# Side-chain swaps in a nanobody against a phage ABA sandwich domain

The starting design was a 122-residue nanobody that could not be placed on its target with any confidence. That target was a phage ABA sandwich domain-containing protein from bacteria, possibly a single domain of it. All structures and binding changes described here were computed rather than measured.

Target sequence: MSERLRKVAERLGHENLWYMLDIHGEPYKLYWNDGLKNHEFNPHTNPAQLVECIEWLGSKNCELFKDDGYWFVYQNNCWPEGRKQLAHEELLADAVINAIAGEEE

Starting nanobody: QVQLQESGGGLVQAGGSLRLSCAASGTIISDYLVGWYRQAPGKERELVAGIYPYGFTSYADSVKGRFTISRDNAKNTVYLQMNSLKPEDTAVYYCAVIDVQVTRLPDLEKYWGQGTQVTVSS

Residues are numbered sequentially along each chain, without an antibody numbering scheme. Every swap was made in the binder's loops (CDRs), and each candidate was built on and compared with the baseline, the best design so far.

## Y54S/V100M

Y54S/V100M made predicted binding deteriorate. It removed a ring from CDR2 and lengthened a hydrophobic side chain in CDR3. Neither design had a reliable pose, so contacts could not explain the loss.

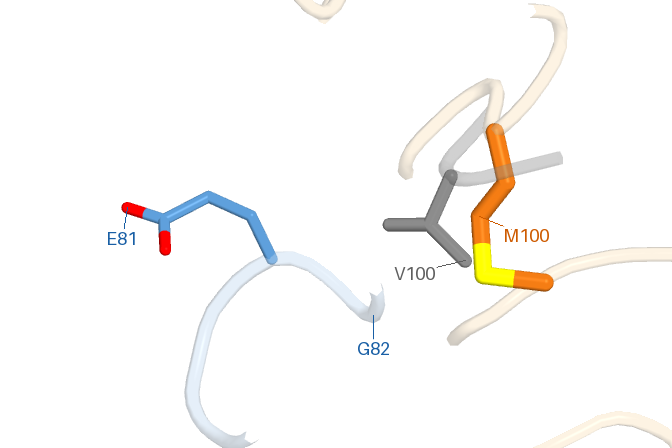
V100M near target E81 and G82, with the old binder overlaid on the new pose, the old side chain gray, the new orange and target residues blue. In every panel, a dashed line is a polar contact in that particular model; the description keeps to bonds found in a majority of the models.

## F56M/V102M

With F56M/V102M, the binder's modelled hold on the target loosened. Flexible methionines replaced a CDR2 ring and a branched CDR3 residue, but the binder's placement stayed uncertain, and the pair was dropped.

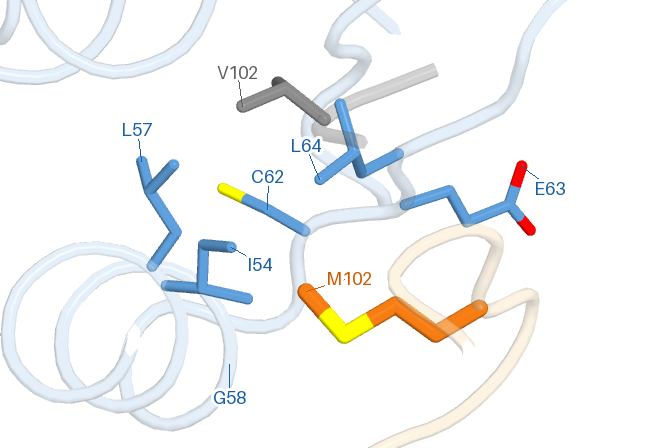
V102M near target I54, L57 and L64, overlaid in the new pose.

## Y52K/L108R

The result of Y52K/L108R was poorer predicted binding. Positive charges replaced an aromatic residue in CDR2 and an aliphatic one in CDR3 without producing a credible interface. The starting design remained the baseline.

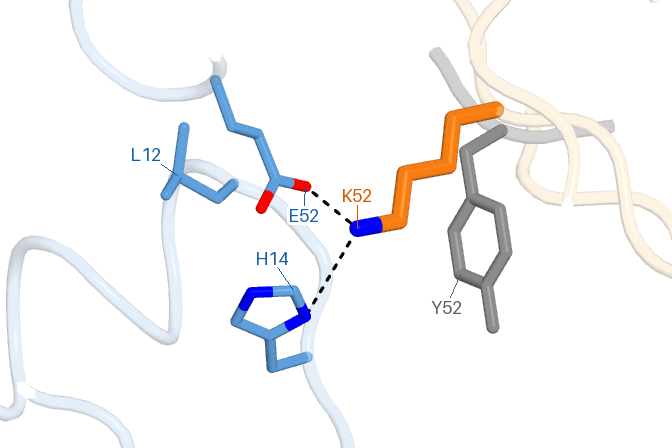
Y52K near target L12, H14 and E52, overlaid in the new pose.

## Q101R/L105F

Q101R/L105F improved predicted binding and became the baseline. With these CDR3 swaps a defined pose emerged: R101 grazed target L17 and W18, while F105 rested against target E3. The broader surface of the ring may have helped seat the loop, though neither swap was tested alone.

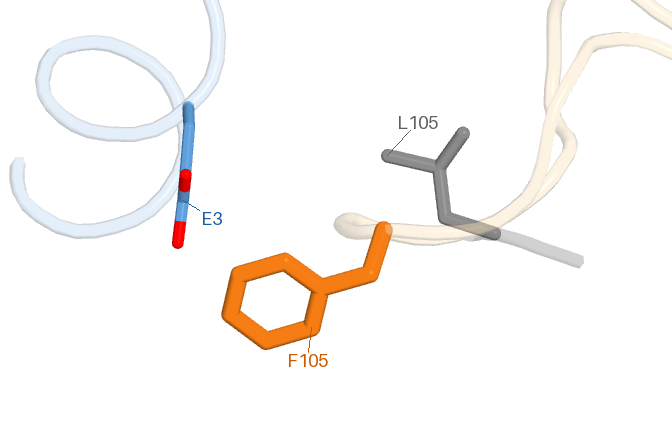
L105F beside target E3, overlaid in the new pose.

## V100I/F105L

With V100I/F105L, the computed hold loosened sharply. In CDR3, V100 had lain against target Y19 and L21 and shared a backbone-to-backbone hydrogen bond with that tyrosine, while F105 had met target E3. The candidate lost its defined pose, perhaps through crowding at position 100, removal of the ring, or both.

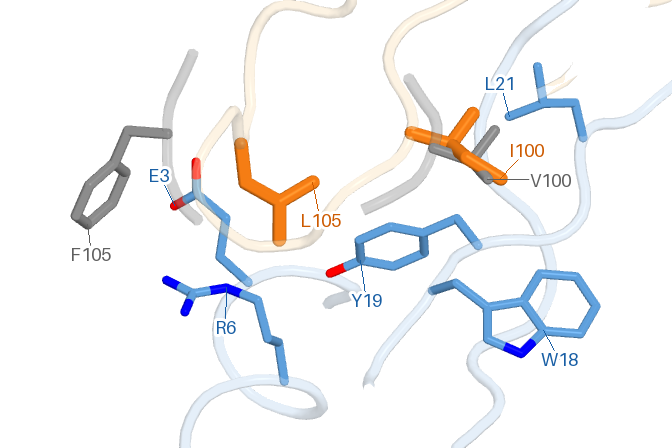
V100I/F105L with target E3, Y19 and L21.

## L108Y/K110Q

On balance, L108Y/K110Q left predicted binding about the same and was not kept. In CDR3, L108 had covered target L21 and P27, whereas tyrosine only brushed target G25. Glutamine gave up the faint contact of K110 with that glycine, and binder F105 left target E3. These losses did not explain the even outcome.

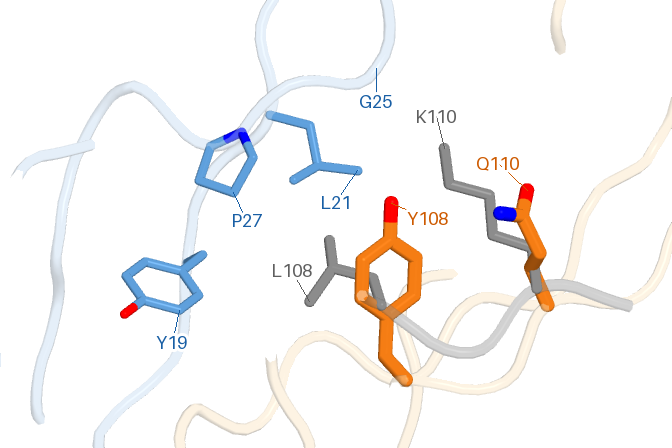
L108Y/K110Q with target L21, G25 and P27.

## I98L/K110W

I98L/K110W caused a large deterioration in predicted binding. I98 had leaned on target L21 and K110 had skimmed target G25, but the candidate could no longer be placed reliably. Either the shifted branch or the bulky indole may have disturbed CDR3.

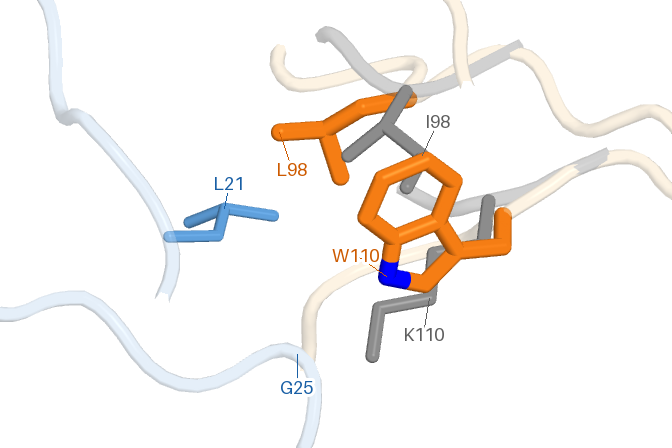
I98L/K110W overlaid on the earlier pose, near target L21 and G25.

## F105Y

With F105Y, the expected hold was essentially unchanged. The CDR3 ring, now bearing a hydroxyl, traded contact with target E3 for target Y19 and P27. The position seemed to accept either aromatic residue, and the baseline kept phenylalanine.

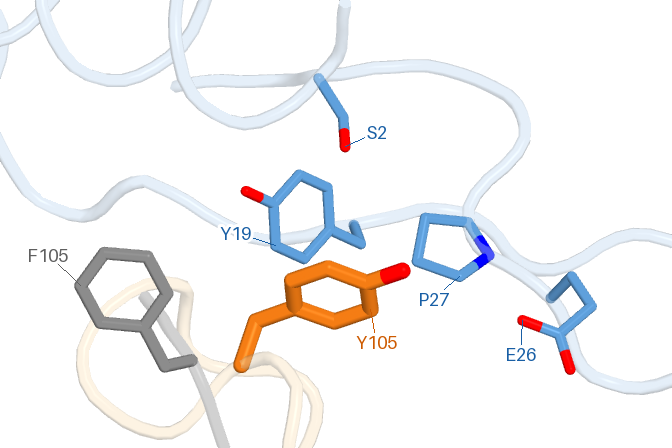
F105Y near target Y19 and P27, overlaid in the new pose.

## Y54Q/V100T

The outcome for Y54Q/V100T was much poorer predicted binding. Y54 in CDR2 had rested on target W18 and N33, and V100 in CDR3 on target Y19 and L21. With two polar replacements, no dependable pose remained, suggesting that at least one site needed its nonpolar surface.

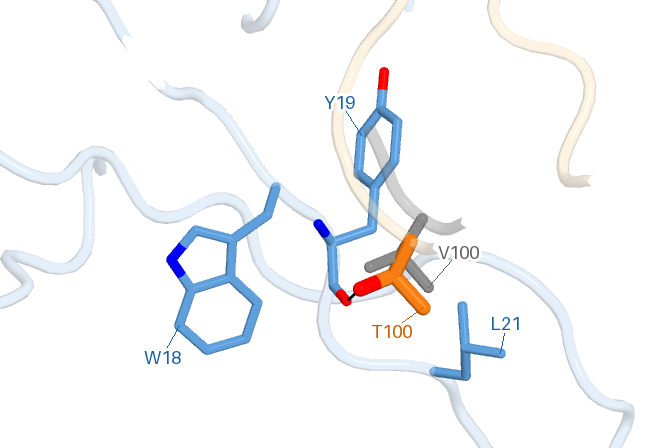
V100T beside target W18, Y19 and L21.

## F56S

F56S made modelled binding deteriorate steeply. The CDR2 phenylalanine had covered target W18 and M20, two hydrophobic residues on one strand. Serine was probably too small and polar to replace it, and the pose became uncertain.

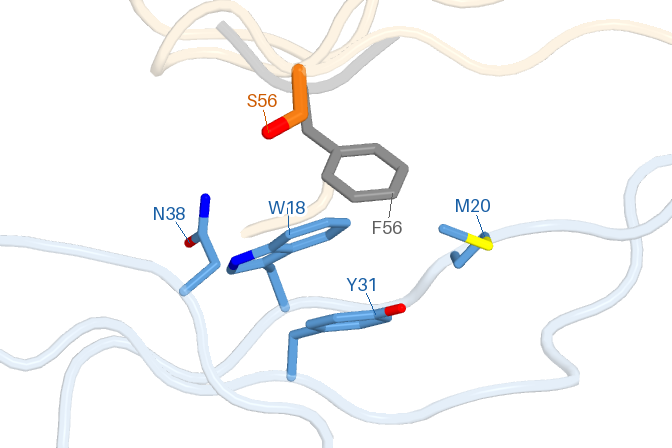
F56S overlaid on the earlier pose, near target W18 and M20.

## Y52R

With Y52R, the predicted hold loosened greatly. Y52 in CDR2 had done two jobs, pressing against target W18 and M20 and hydrogen bonding to the backbone of target L21. Arginine gave no reliable pose. Although it can donate hydrogen bonds, its charge and flexibility likely suited this hydrophobic patch poorly.

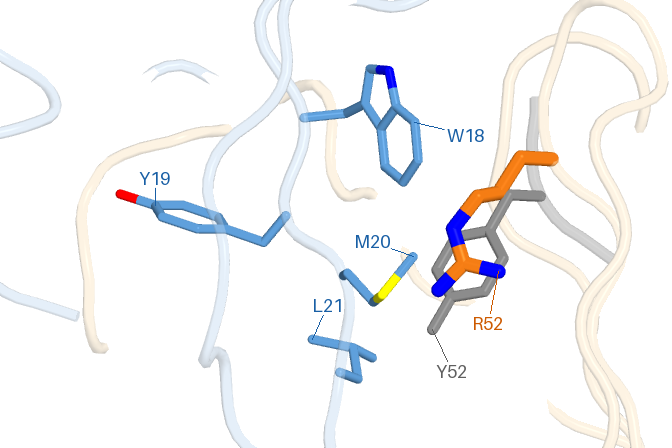
Y52R with target W18, M20 and L21.

## Y52W/F56V

The net effect of Y52W/F56V was poorer computed binding. Both original CDR2 rings had met target W18 and M20, and enlarging one side chain while shrinking the other left the placement unresolved. Both replacements were hydrophobic, so shape or the tyrosine's hydrogen bond apparently mattered too.

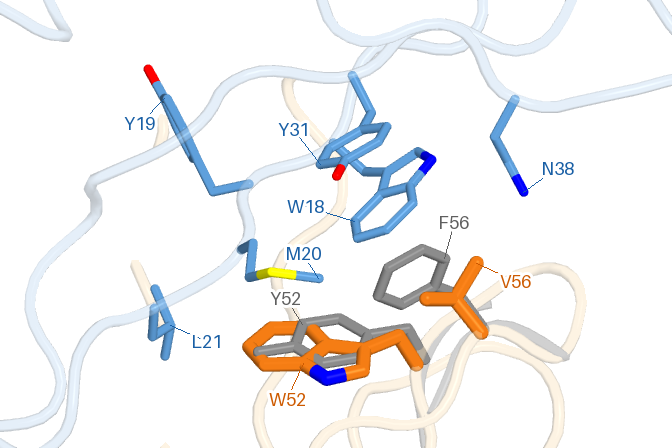
Y52W/F56V with target W18, M20 and Y31.

## L33M/Y52F

L33M/Y52F worsened predicted binding relative to the baseline. L33 in CDR1 had touched target L21, the residue whose backbone bonded to binder Y52. The candidate had no trustworthy pose. Loss of the tyrosine hydroxyl was a plausible cause, but could not be separated from the methionine swap.

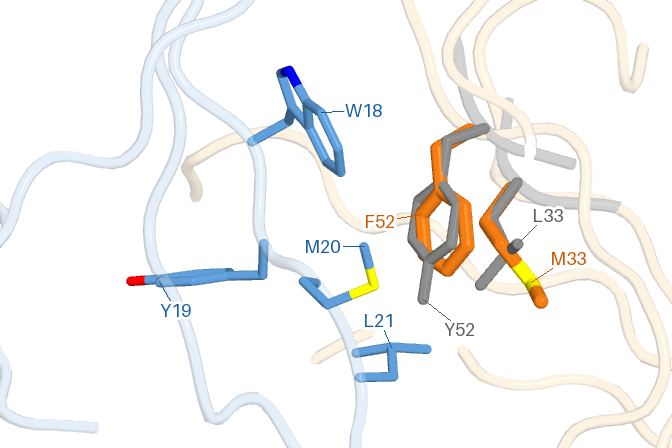
L33M/Y52F with target W18, M20 and L21.

## I98G/P106A

With I98G/P106A, the modelled hold tightened greatly, and this candidate became the baseline. Glycine gave up the contact of I98 with target L21, while alanine lightly touched target E3 where proline had lacked a steady partner. Elsewhere, binder Y54 gained a hydrogen bond to target N16, and binder R101 and V102 gained backbone hydrogen bonds to target R6. Adding glycine and removing proline both free the backbone, so the pair may have let CDR3 settle into a better fit.

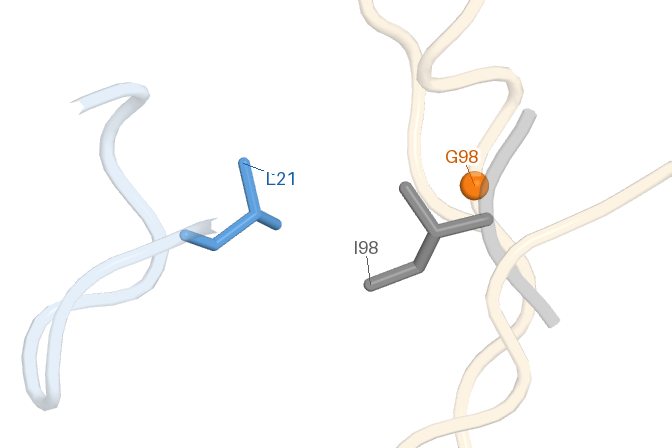
I98G beside target L21.

## F56M

The result of F56M was improved predicted binding, and the swap was carried forward. Methionine kept the ring's contacts with target W18, M20 and Y31 and also reached target N38. Binder S58 came to rest on target M20, while binder K110 stopped packing against target G25. A flexible hydrophobic chain in CDR2 may have followed this surface more closely. Its earlier setback had come alongside V102M, in a binder without a settled pose.

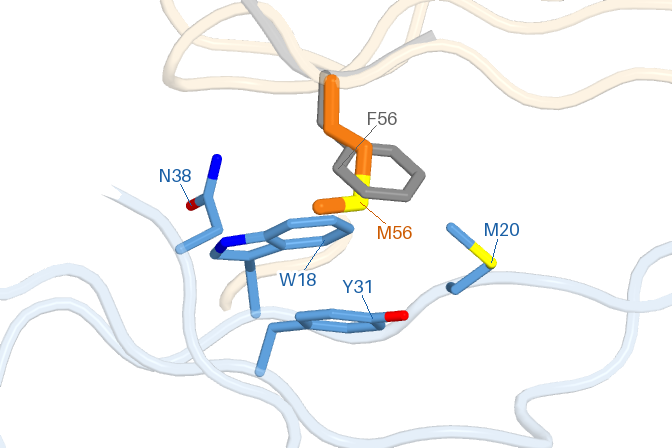
F56M with target W18, M20, Y31 and N38.

## R101L/T103W

R101L/T103W brought a severe decline in predicted binding. In CDR3, R101 had made a backbone hydrogen bond to target R6, and T103 had skirted target E3, R6 and E10. The defined pose disappeared, possibly because the hydrophobic replacements fitted poorly beside this charged helix.

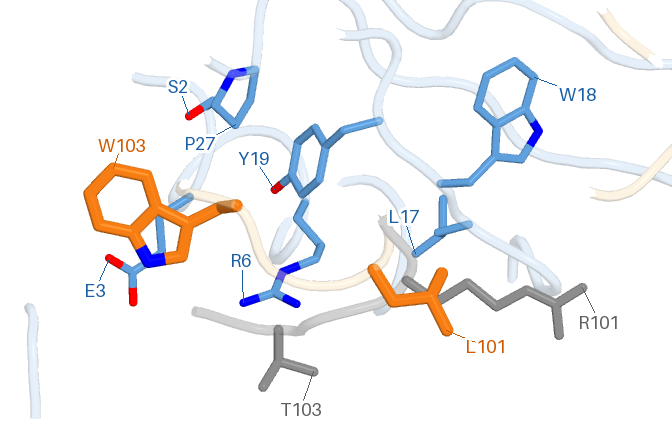
R101L/T103W with target E3, R6 and Y19.

## V102Y

With V102Y, the expected hold loosened. Valine had lightly touched target R6 and Y19, whereas tyrosine grazed only the former. Binder T103 gained contact with target Y19, but binder F105 lost its packing on target M1 and S2 and its backbone hydrogen bond to target E3. The larger residue probably displaced its CDR3 neighbours.

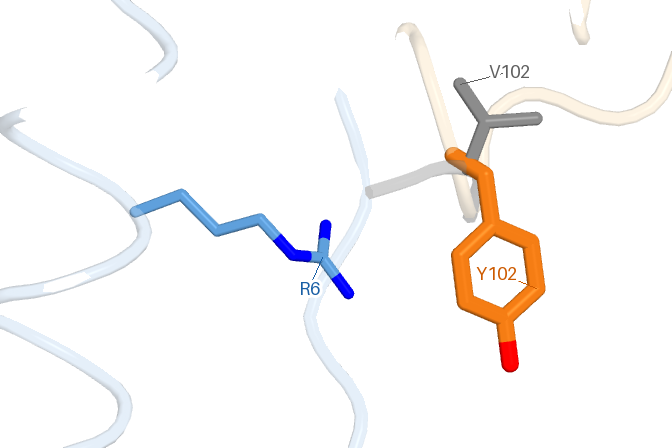
V102Y beside target R6.

## T103Y/F105L

The outcome for T103Y/F105L was poorer predicted binding. In CDR3, tyrosine turned light contacts with target R6 and E10 into firm ones, while leucine kept target E3, Y19 and P27 but lost target M1 and S2. Binder Y54 added a backbone hydrogen bond to target N38. Losing the ring may have outweighed these gains, although the pairing left the cause open.

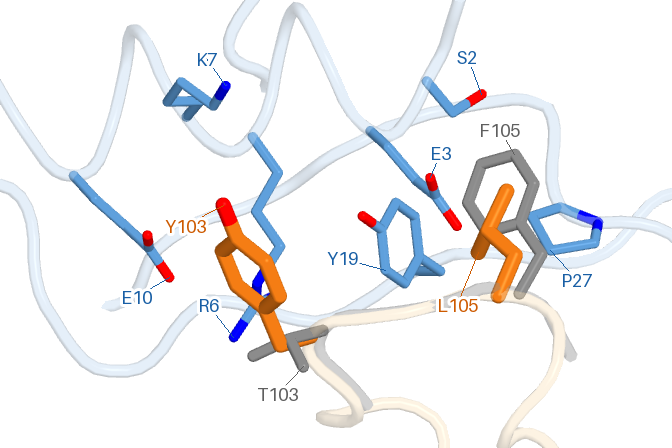
T103Y/F105L with target S2, E3, R6 and E10.

## F56M/I98G/Q101R/L105F/P106A

The best design carried these five swaps. It was predicted to bind far better than the start, with moderate confidence in its interface.

Final nanobody: QVQLQESGGGLVQAGGSLRLSCAASGTIISDYLVGWYRQAPGKERELVAGIYPYGMTSYADSVKGRFTISRDNAKNTVYLQMNSLKPEDTAVYYCAVGDVRVTRFADLEKYWGQGTQVTVSS

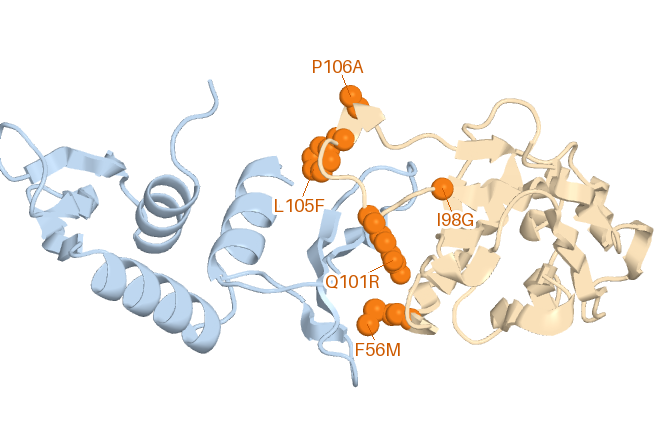
The final complex, with the target pale blue, the binder pale orange and the changed side chains as orange spheres.

## What this target wants from a binder

The predictions favored covering the target's hydrophobic strand from W18 to L21. In the binder's CDR2, that meant tyrosines at 52 and 54, each combining packing with a hydrogen bond, and a sizeable hydrophobic residue at 56, preferably methionine. Binder V100 paired with the strand's backbone and, along with binder L33, covered target L21. Framework residues E46 and L47 met target I23 but were never varied.

In CDR3, the predictions favored G98 with A106, and R101 with an aromatic residue at 105, each gained as a pair. This loop reached the target's N-terminus and adjoining helix, while binder L108 met target P27 and binder K110 bonded to the backbone of target G25.

The clearest swaps to avoid were arginine at 52, serine at 56 and tyrosine at 102, each of which weakened predicted binding by itself. Replacing Y54 or V100, or adding bulk at 103, was also disfavored, though only in combination with other swaps.